Reading the interface between a nanobody and a bacterial nucleotidyltransferase domain protein

The target is a bacterial nucleotidyltransferase domain protein: MPINEEILKIKDIILNSVDCERIYLFGSYAYGTPTADSDYDFYVVLKDDFPEKPIIAMEMINRSLMNFNTRMPIDVLANYKNRFEYRSSQPTIERKINKEGILLYG

The starting binder is a nanobody of 121 residues: QVQLVESGGGLVQAGGSLRLSCAASGYTSSIFAMGWFRQAPGKEREGVAAMYFEFGLTLYADSVKGRFTISRDKGKNTVYLQMDSLKPEDTATYYCAAGLRSGRGLNWDQWGQGTQVTVSS

Predicted starting complex, target first:
């Protein structure tokens, strides 16, 4: 089972930090065999009316994760729902996430 | 500031091959992702291939999968698009684009001027 207790705790921290539609897990923990160099990789689909720019949302989440103690680096990407959907129509990381990511919330 | 220059376009017969190059200069350590796009006259620009450096990912449009290969020279700031089994439908101006680290590659922030690829039947 690729979903562990740490991933679920991080998902809950993200949910409490920003108003979002979906949270995906991607990368090696979603569709690969994690290695010692693996990160936890999350993509947050923000509501289109979220009041801050995606880069600010990522900063807000990272601030909320500041005291979460884990051995693994945590990568967080975020974008508005309409941007995620548009980019999913192109050969982008969002397309891979939409097709192969694990939906943790939404 | 990052500048991108494409080269390698030209005229080729259907079934042939071309290799495009995109040379990046300036503050190239700021580059998070690079991609190739194309636009034929009267059509919208479409994504062809992308490489996300931090994630080790390469991605392709369905129309070119299996025929085109994106690659990078790690010792140089150059990304390539190898185009094999070319079809007349591949005729377009091809653009290189870069997503910067400051935006985490969520946008294509810098664009080249384009190089013409013409595939004759």

Residues are numbered sequentially along each chain, without an antibody numbering scheme. Every structure and every effect on binding here is computed rather than measured.

The nanobody sits on the target mainly through two loops. In CDR2, Tyr52, Phe55, Leu57 and Leu59 cover target Phe26 and the stretch from Pro91 to Lys96. In CDR3, Arg104 forms a salt bridge with target Asp75, while the backbones of Gly105 and Leu106 hydrogen-bond to target Arg87. Framework residues Gly47 and Tyr60 add backbone hydrogen bonds to target Gln90 and Arg95.

Each variant changes the binder and is compared with the template, the best design so far.

We begin with Phe32Tyr/Glu54Val/Gly103Ser. Glu54 lies near the like charges of target Asp39 and Asp75, while Phe32 in CDR1 and Gly103 in CDR3 have no steady contact. Is this bad news for binding?

Prediction: Yes, binding suffers, and the template stays. The variant has no reliable placement on the target. Removing a repulsion might be expected to help, so the old contacts do not explain the loss.

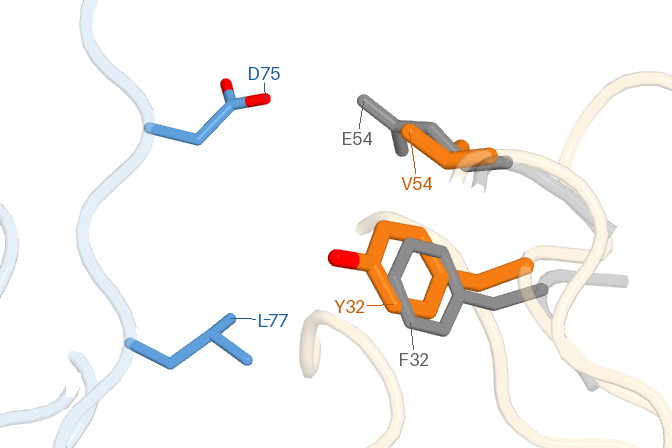
Glu54Val and Phe32Tyr near target Asp75 and Leu77, with old side chains in gray, new ones in orange and target residues in blue. Each close-up shows one of several predicted models, with close polar atoms joined by dashes; only those that persist from model to model count as bonds in the text.

Next is Tyr52Val/Glu54Lys/Arg104Met. Tyr52 lies against target Thr92 and Ile93 and hydrogen-bonds to Arg87 and the Ile93 backbone. Glu54 faces the two aspartates, and Arg104 touches target Met58, Leu77 and Asp75. Does this make the binder stickier?

Prediction: No, less sticky. Its position becomes uncertain, perhaps because valine cannot supply the tyrosine's hydrogen bonds and methionine cannot form a salt bridge.

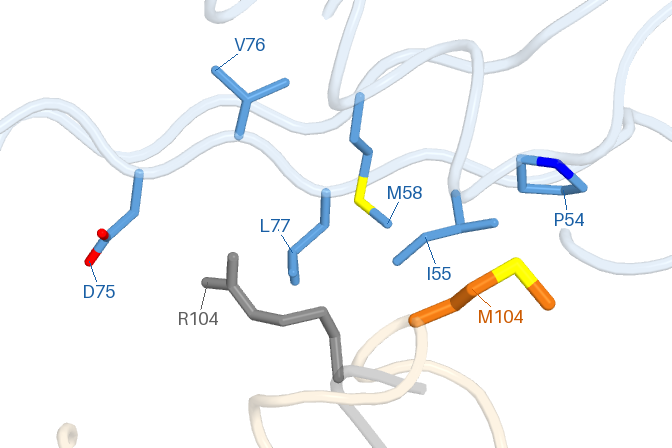
Arg104Met among target Met58, Asp75 and Leu77.

Tyr52Phe/Phe55Gln/Leu59Val stays within CDR2. Tyr52 holds target Arg87, Thr92 and Ile93, Phe55 rests on Phe26 and Ile93, and Leu59 covers Pro91, Thr92 and Lys96. Suppose we claim that this impairs recognition of the target. True?

Prediction: True, recognition is impaired, and no dependable arrangement emerges. Losing a hydroxyl, an aromatic ring and some side-chain length together probably weakens the loop's fit.

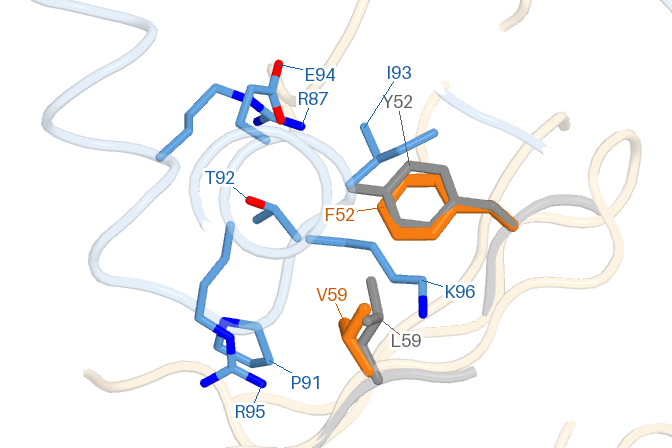
Leu59Val and Tyr52Phe, overlaid on the template's pose beside target Arg87 and Pro91 through Lys96.

Phe53Tyr/Phe55Tyr/Gly103Ser adds three hydroxyl groups. Of the old residues, only Phe55 has steady contacts, with target Phe26 and Ile93. Should we expect bad news for binding?

Prediction: No, very good news: binding rises sharply, and this variant becomes the template. Tyr55 keeps both contacts, adds packing against target Asp75 and Leu77, and hydrogen-bonds to Asp75. Tyrosine seems suited to a spot where a greasy surface meets an acid. Tyr53 and Ser103 make no steady contact, though they may contribute indirectly.

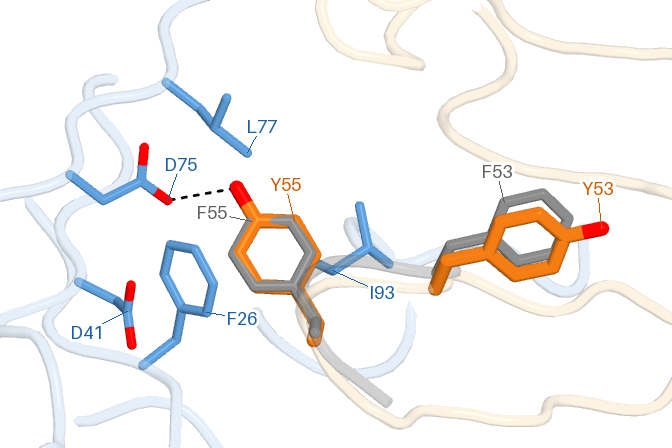
Phe55Tyr and Phe53Tyr with target Phe26, Asp75, Leu77 and Ile93.

Now take Tyr55Val/Leu57Asp/Arg104Met. Tyr55 holds the patch just described, Leu57 leans on target Ile93 and Lys96, and Arg104 pairs with Asp75. Is the resulting binder stickier?

Prediction: No, far less sticky, with no trustworthy pose. Both polar links to target Asp75 are removed and a charge is placed beside Ile93, any of which could be costly.

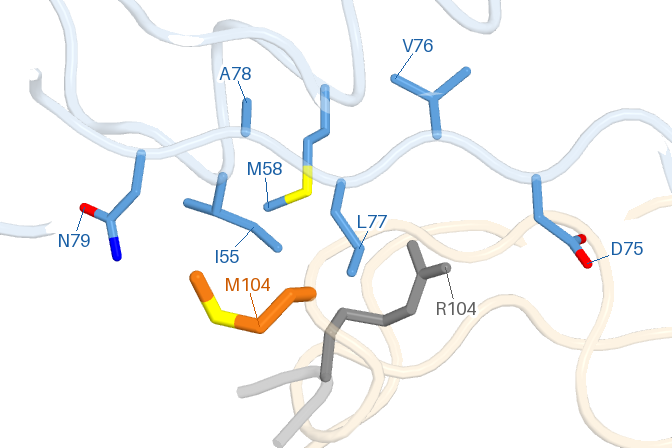
Arg104Met beside target Met58, Asp75 and Leu77.

In Tyr52Phe/Trp108Tyr, Tyr52 has its hydrogen bonds to target Arg87 and the Ile93 backbone, while Trp108 in CDR3 only grazes Arg87. These changes would impair recognition: true or false?

Prediction: True, and severely. The binder no longer settles into a clear position. Since Trp108 contributes so little contact, the missing Tyr52 hydroxyl is the likelier cause, although it is not tested alone.

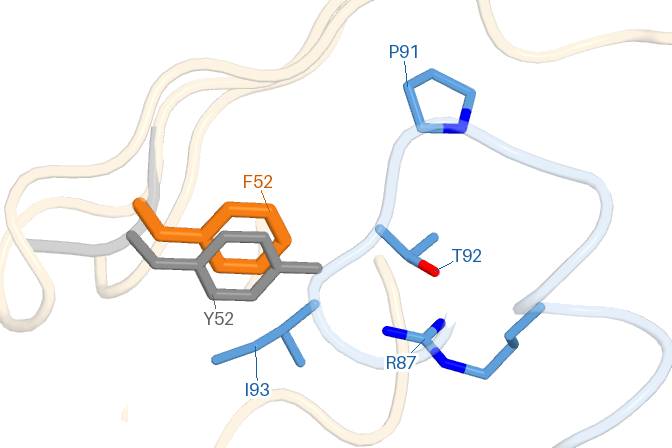
Tyr52Phe next to target Arg87, Thr92 and Ile93.

Glu54Lys/Ser102Asp alters two charges. Glu54 has no steady partner in this template, and Ser102 in CDR3 just brushes target Ile55. Does that spell trouble for binding?

Prediction: No, binding rises, and both changes enter the template. Lys54 forms a salt bridge with target Asp75, while Asp102 still only skims Ile55. A positive charge plausibly suits this acidic corner. The same lysine appeared in an earlier losing variant, where its companion changes may have masked a benefit.

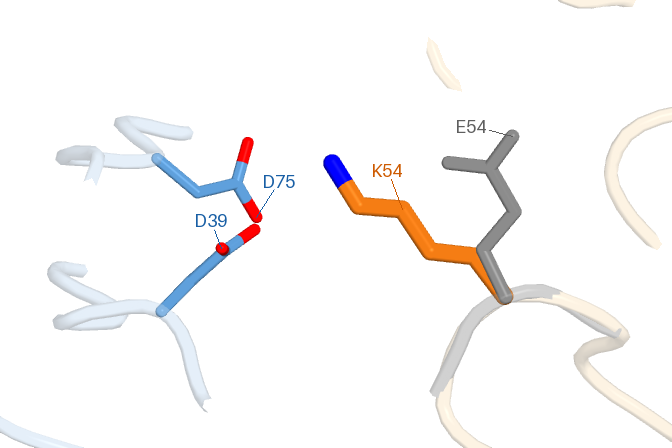
Glu54Lys with target Asp39 and Asp75.

Consider Tyr55Val/Gly105Trp/Leu106Tyr. Tyr55 touches target Phe26, Leu77 and Ile93 and bonds to Asp75. The backbones of Gly105 and Leu106 bond to target Arg87, and Leu106 also meets Tyr43. Will this binder cling more tightly?

Prediction: No, much less tightly, and its placement is unresolved. Valine strips away the ring at 55, while two bulky aromatics may crowd a CDR3 turn that approaches the target with its backbone.

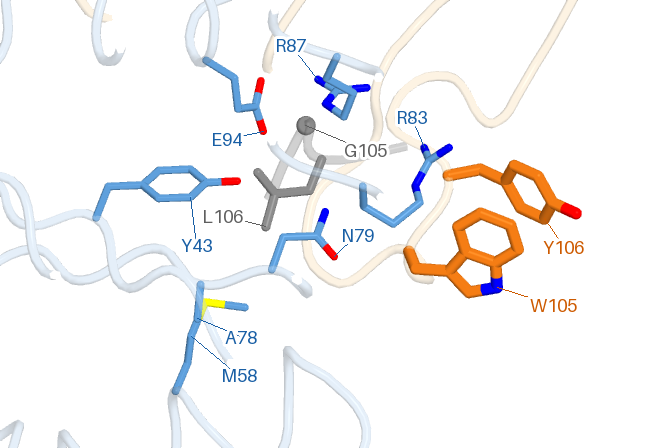
Leu106Tyr and Gly105Trp, overlaid on the template's pose near target Tyr43, Arg83 and Arg87.

Tyr52Thr/Tyr55Phe/Gly105Tyr affects three hydrogen-bonding residues: Tyr52 at target Arg87 and Ile93, Tyr55 at Asp75, and Gly105 at Arg87. Is it true that recognition would be impaired?

Prediction: True, badly impaired. No convincing pose remains. Threonine keeps a hydroxyl but probably lacks the reach of Tyr52, and a ring may not fit in place of glycine.

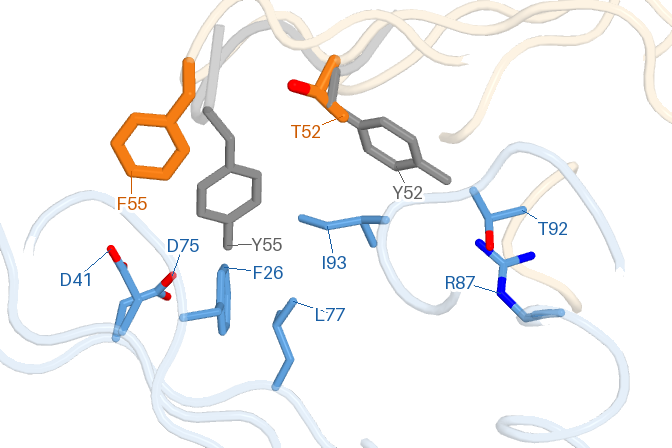
Tyr55Phe and Tyr52Thr, overlaid on the template's pose with target Phe26, Asp75, Arg87 and Ile93.

With Tyr55Leu/Arg104Lys/Leu106Tyr, the old contacts include Tyr55 on target Phe26, Asp75, Leu77 and Ile93, Arg104 on Met58 and Leu77, and Leu106 on Tyr43 and Arg87. Is this unwelcome news for binding?

Prediction: Yes, binding suffers greatly, and the pose is uncertain. Keeping hydrophobic character at 55 and positive charge at 104 is not enough in this combination, which suggests that shape matters too.

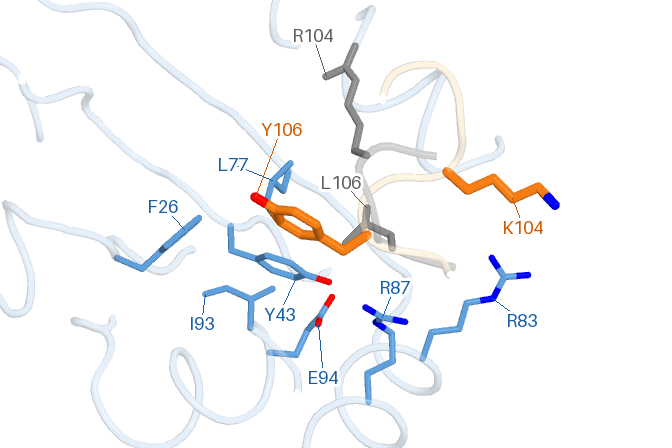
Leu106Tyr and Arg104Lys near target Tyr43, Leu77, Arg87 and Glu94.

Tyr52Ile/Lys54Arg/Tyr55Phe returns to CDR2, where Tyr52 grips target Arg87, Thr92 and Ile93, and both Lys54 and Tyr55 engage Asp75. Does it make the nanobody stickier?

Prediction: No, far less sticky, without a well-defined pose. Arginine preserves the charge, so suspicion falls mainly on losing the ring at 52 and both tyrosine hydroxyls.

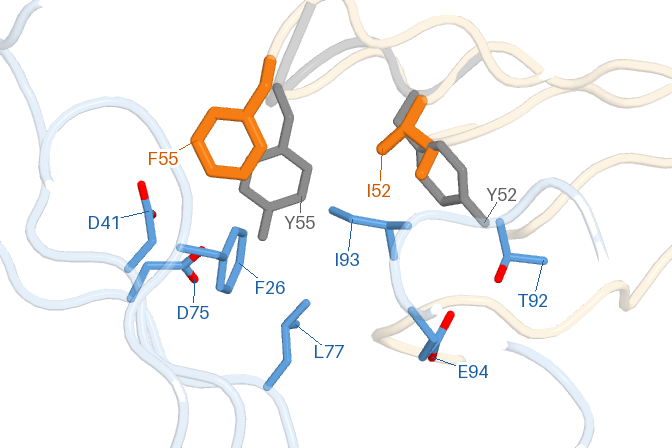
Tyr55Phe and Tyr52Ile, overlaid on the template's pose beside target Phe26, Asp75, Thr92 and Ile93.

In Tyr55Phe/Gly99Glu/Asp102Ser, Tyr55 bonds to target Asp75 amid its packing contacts, Gly99 in CDR3 has no steady partner, and Asp102 skims target Ile55. Say this impairs recognition. Is that true?

Prediction: Not true; recognition stays about steady, and the template is kept. Phe55 retains only target Phe26 and Ile93, and Leu106 loses its backbone bond to Arg87, but Glu99 forms a salt bridge with that arginine. Gain and loss may cancel. The hydroxyl at 55 therefore looks useful but not indispensable.

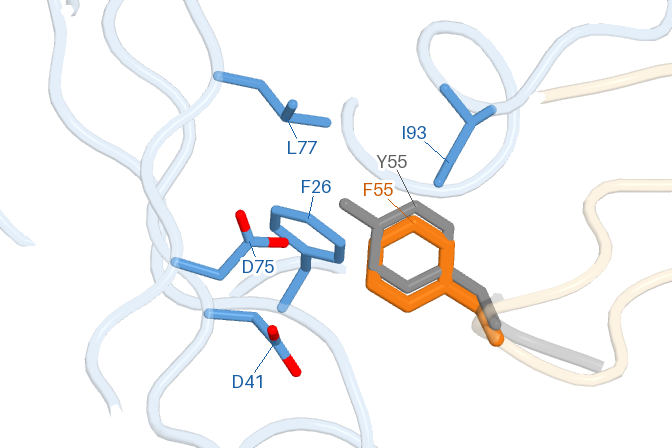
Tyr55Phe among target Phe26, Asp75, Leu77 and Ile93.

Gly99Glu/Leu106Ile is confined to CDR3. Gly99 lacks a steady contact, while Leu106 touches target Tyr43 and bonds to Arg87 through its backbone. Is this bad news for binding?

Prediction: No, good news: binding rises, giving a new template. Glu99 pairs with target Arg87, and Ile106 lies against Arg83 and Tyr86. Binder Arg104 leaves target Met58 and Leu77, gains a backbone bond to Arg83 and nears the like charge of Arg87. Phe32 now reaches target Leu77, while Tyr52 loses its bond to Arg87. The salt bridge and repacking may both help.

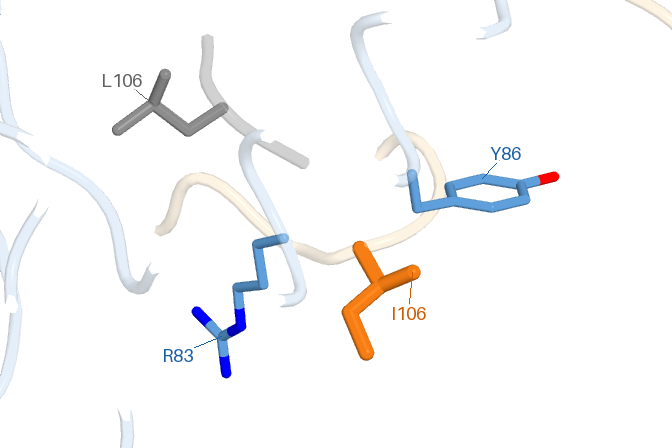
Leu106Ile with target Arg83 and Tyr86, the earlier binder overlaid on the variant's pose.

Next comes Glu99Leu/Ile106Leu/Asn107Phe. Glu99 pairs with target Arg87, Ile106 rests on Arg83 and Tyr86, and Asn107 hydrogen-bonds to Tyr86. Does the binder get stickier?

Prediction: No, much less sticky. Leu99 has no steady contact, Leu106 returns to its backbone bond with target Arg87, and Phe107 lies on Arg83. Lys54 adds packing on target Asp75, but Arg104 loses its bond to Arg83 and a salt bridge with Glu94. The new contacts apparently cannot repay the loss of this polar network.

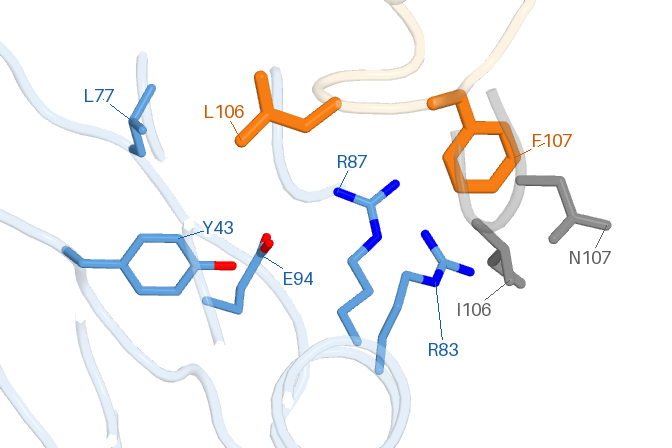
Ile106Leu and Asn107Phe near target Tyr43, Arg83 and Arg87, the earlier binder overlaid on the variant's pose.

Now try Leu59Met/Ile106Val/Trp108Phe. Leu59 covers target Pro91, Thr92 and Lys96, Ile106 touches Arg83 and Tyr86, and Trp108 grazes Arg87 and Thr92. True or false: this would impair recognition?

Prediction: False; recognition improves, and all three changes join the template. Met59 additionally reaches target Arg95, Val106 keeps both partners, and Phe108 only brushes Thr92. Tyr55 gains packing on target Asp41 and Gly105 a backbone bond to Asn79, while Tyr60 loses its bond to Arg95. Flexible methionine may follow this surface better, though the credit cannot be divided.

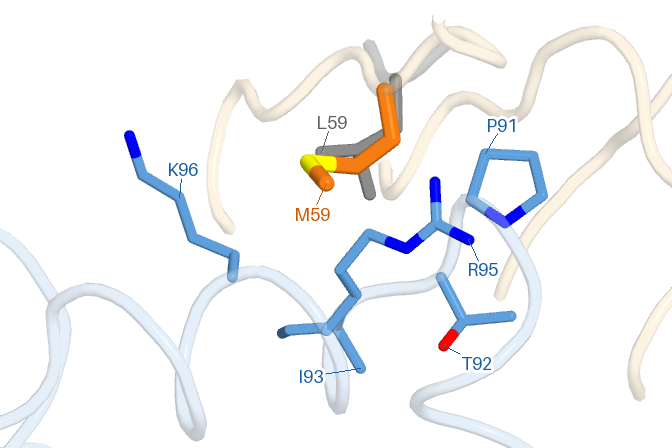
Leu59Met against target Pro91, Thr92, Arg95 and Lys96.

In Tyr52Gln/Leu57Tyr/Asp102Gln, Tyr52 packs against target Thr92 and Ile93 and bonds to the Ile93 backbone, Leu57 touches Ile93 and Lys96, and Asp102 skims Ile55. Is trouble in store for binding?

Prediction: Yes, binding suffers heavily. Gln52 keeps only the packing on target Ile93, while Tyr57 adds Tyr31. Lys54 gains salt bridges to target Asp39 and Asp41, and Tyr55 bonds to Asp41 but stops packing against Asp75 and Leu77. Extra polar contacts seem unable to replace the original fit of the tyrosines.

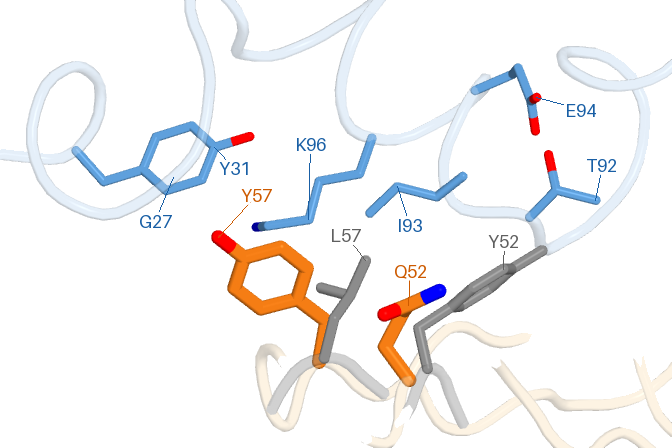
Leu57Tyr and Tyr52Gln beside target Tyr31, Thr92, Ile93 and Lys96.

Tyr52Arg/Leu57Arg/Asn107Val replaces two residues that lie on target Ile93, Tyr52 and Leu57, along with Asn107, which lightly touches Tyr86 and Arg87. Is this binder any stickier?

Prediction: No, far less sticky, and it cannot be placed reliably. Two positive charges probably sit poorly against hydrophobic Ile93, with target Lys96 close by.

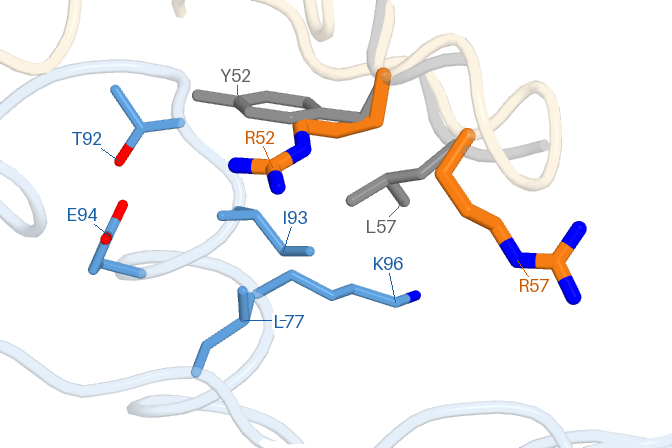
Tyr52Arg and Leu57Arg, overlaid on the template's pose near target Thr92, Ile93 and Lys96.

Consider Tyr55Arg/Arg104Met/Gly105Tyr. Tyr55 spans target Phe26, Asp41, Asp75, Leu77 and Ile93. Arg104 touches target Met58, pairs with Glu94 and bonds through its backbone to Asn79 and Arg83, while Gly105 also bonds to Asn79. Recognition would be impaired: true?

Prediction: True, greatly impaired, with no credible pose. An aromatic contact and a salt bridge are given up while the glycine turn takes on bulk, so both loops are probably disturbed.

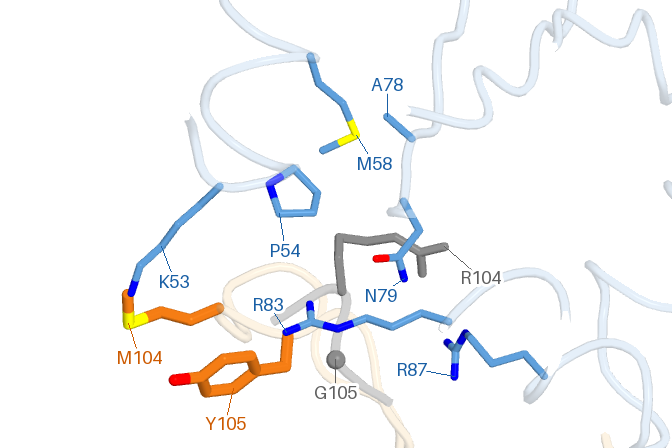
Arg104Met and Gly105Tyr, overlaid on the template's pose near target Met58, Asn79, Arg83 and Arg87.

The best design is the template formed by Leu59Met/Ile106Val/Trp108Phe. Relative to the start, it carries Phe53Tyr/Glu54Lys/Phe55Tyr/Leu59Met/Gly99Glu/Ser102Asp/Gly103Ser/Leu106Val/Trp108Phe. It is predicted to bind far better, and its modelled interface is well defined.

Its sequence is: QVQLVESGGGLVQAGGSLRLSCAASGYTSSIFAMGWFRQAPGKEREGVAAMYYKYGLTMYADSVKGRFTISRDKGKNTVYLQMDSLKPEDTATYYCAAELRDSRGVNFDQWGQGTQVTVSS

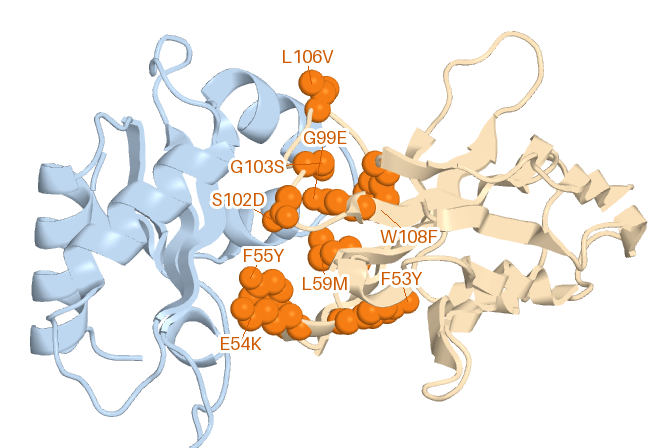
The whole final complex, with the target in pale blue, the binder in pale orange and side chains that differ from the start as orange spheres.

What does this target want from a binder? With the caution that no change was tested alone, the predictions favor a CDR2 that covers the hydrophobic surface around target Ile93. That means tyrosine at binder position 52, bonded to the Ile93 backbone, and an aromatic ring at 55, preferably tyrosine to reach target Asp75. Leucine at 57 and methionine at 59 extend the cover toward target Pro91, Arg95 and Lys96.

Around that surface, the predictions favor complementary charges: Lys54 for target Asp75, Glu99 for target Arg87 and Arg104 for target Glu94. CDR3 does best with glycine at 105 and a compact branched residue, valine or isoleucine, at 106 against target Arg83 and Tyr86.

They disfavor replacing Tyr52 or Arg104, removing the ring at 55, putting a charge at 57, or placing aromatics at 105 and 106. Every variant containing one of those changes is predicted to bind less well than its template.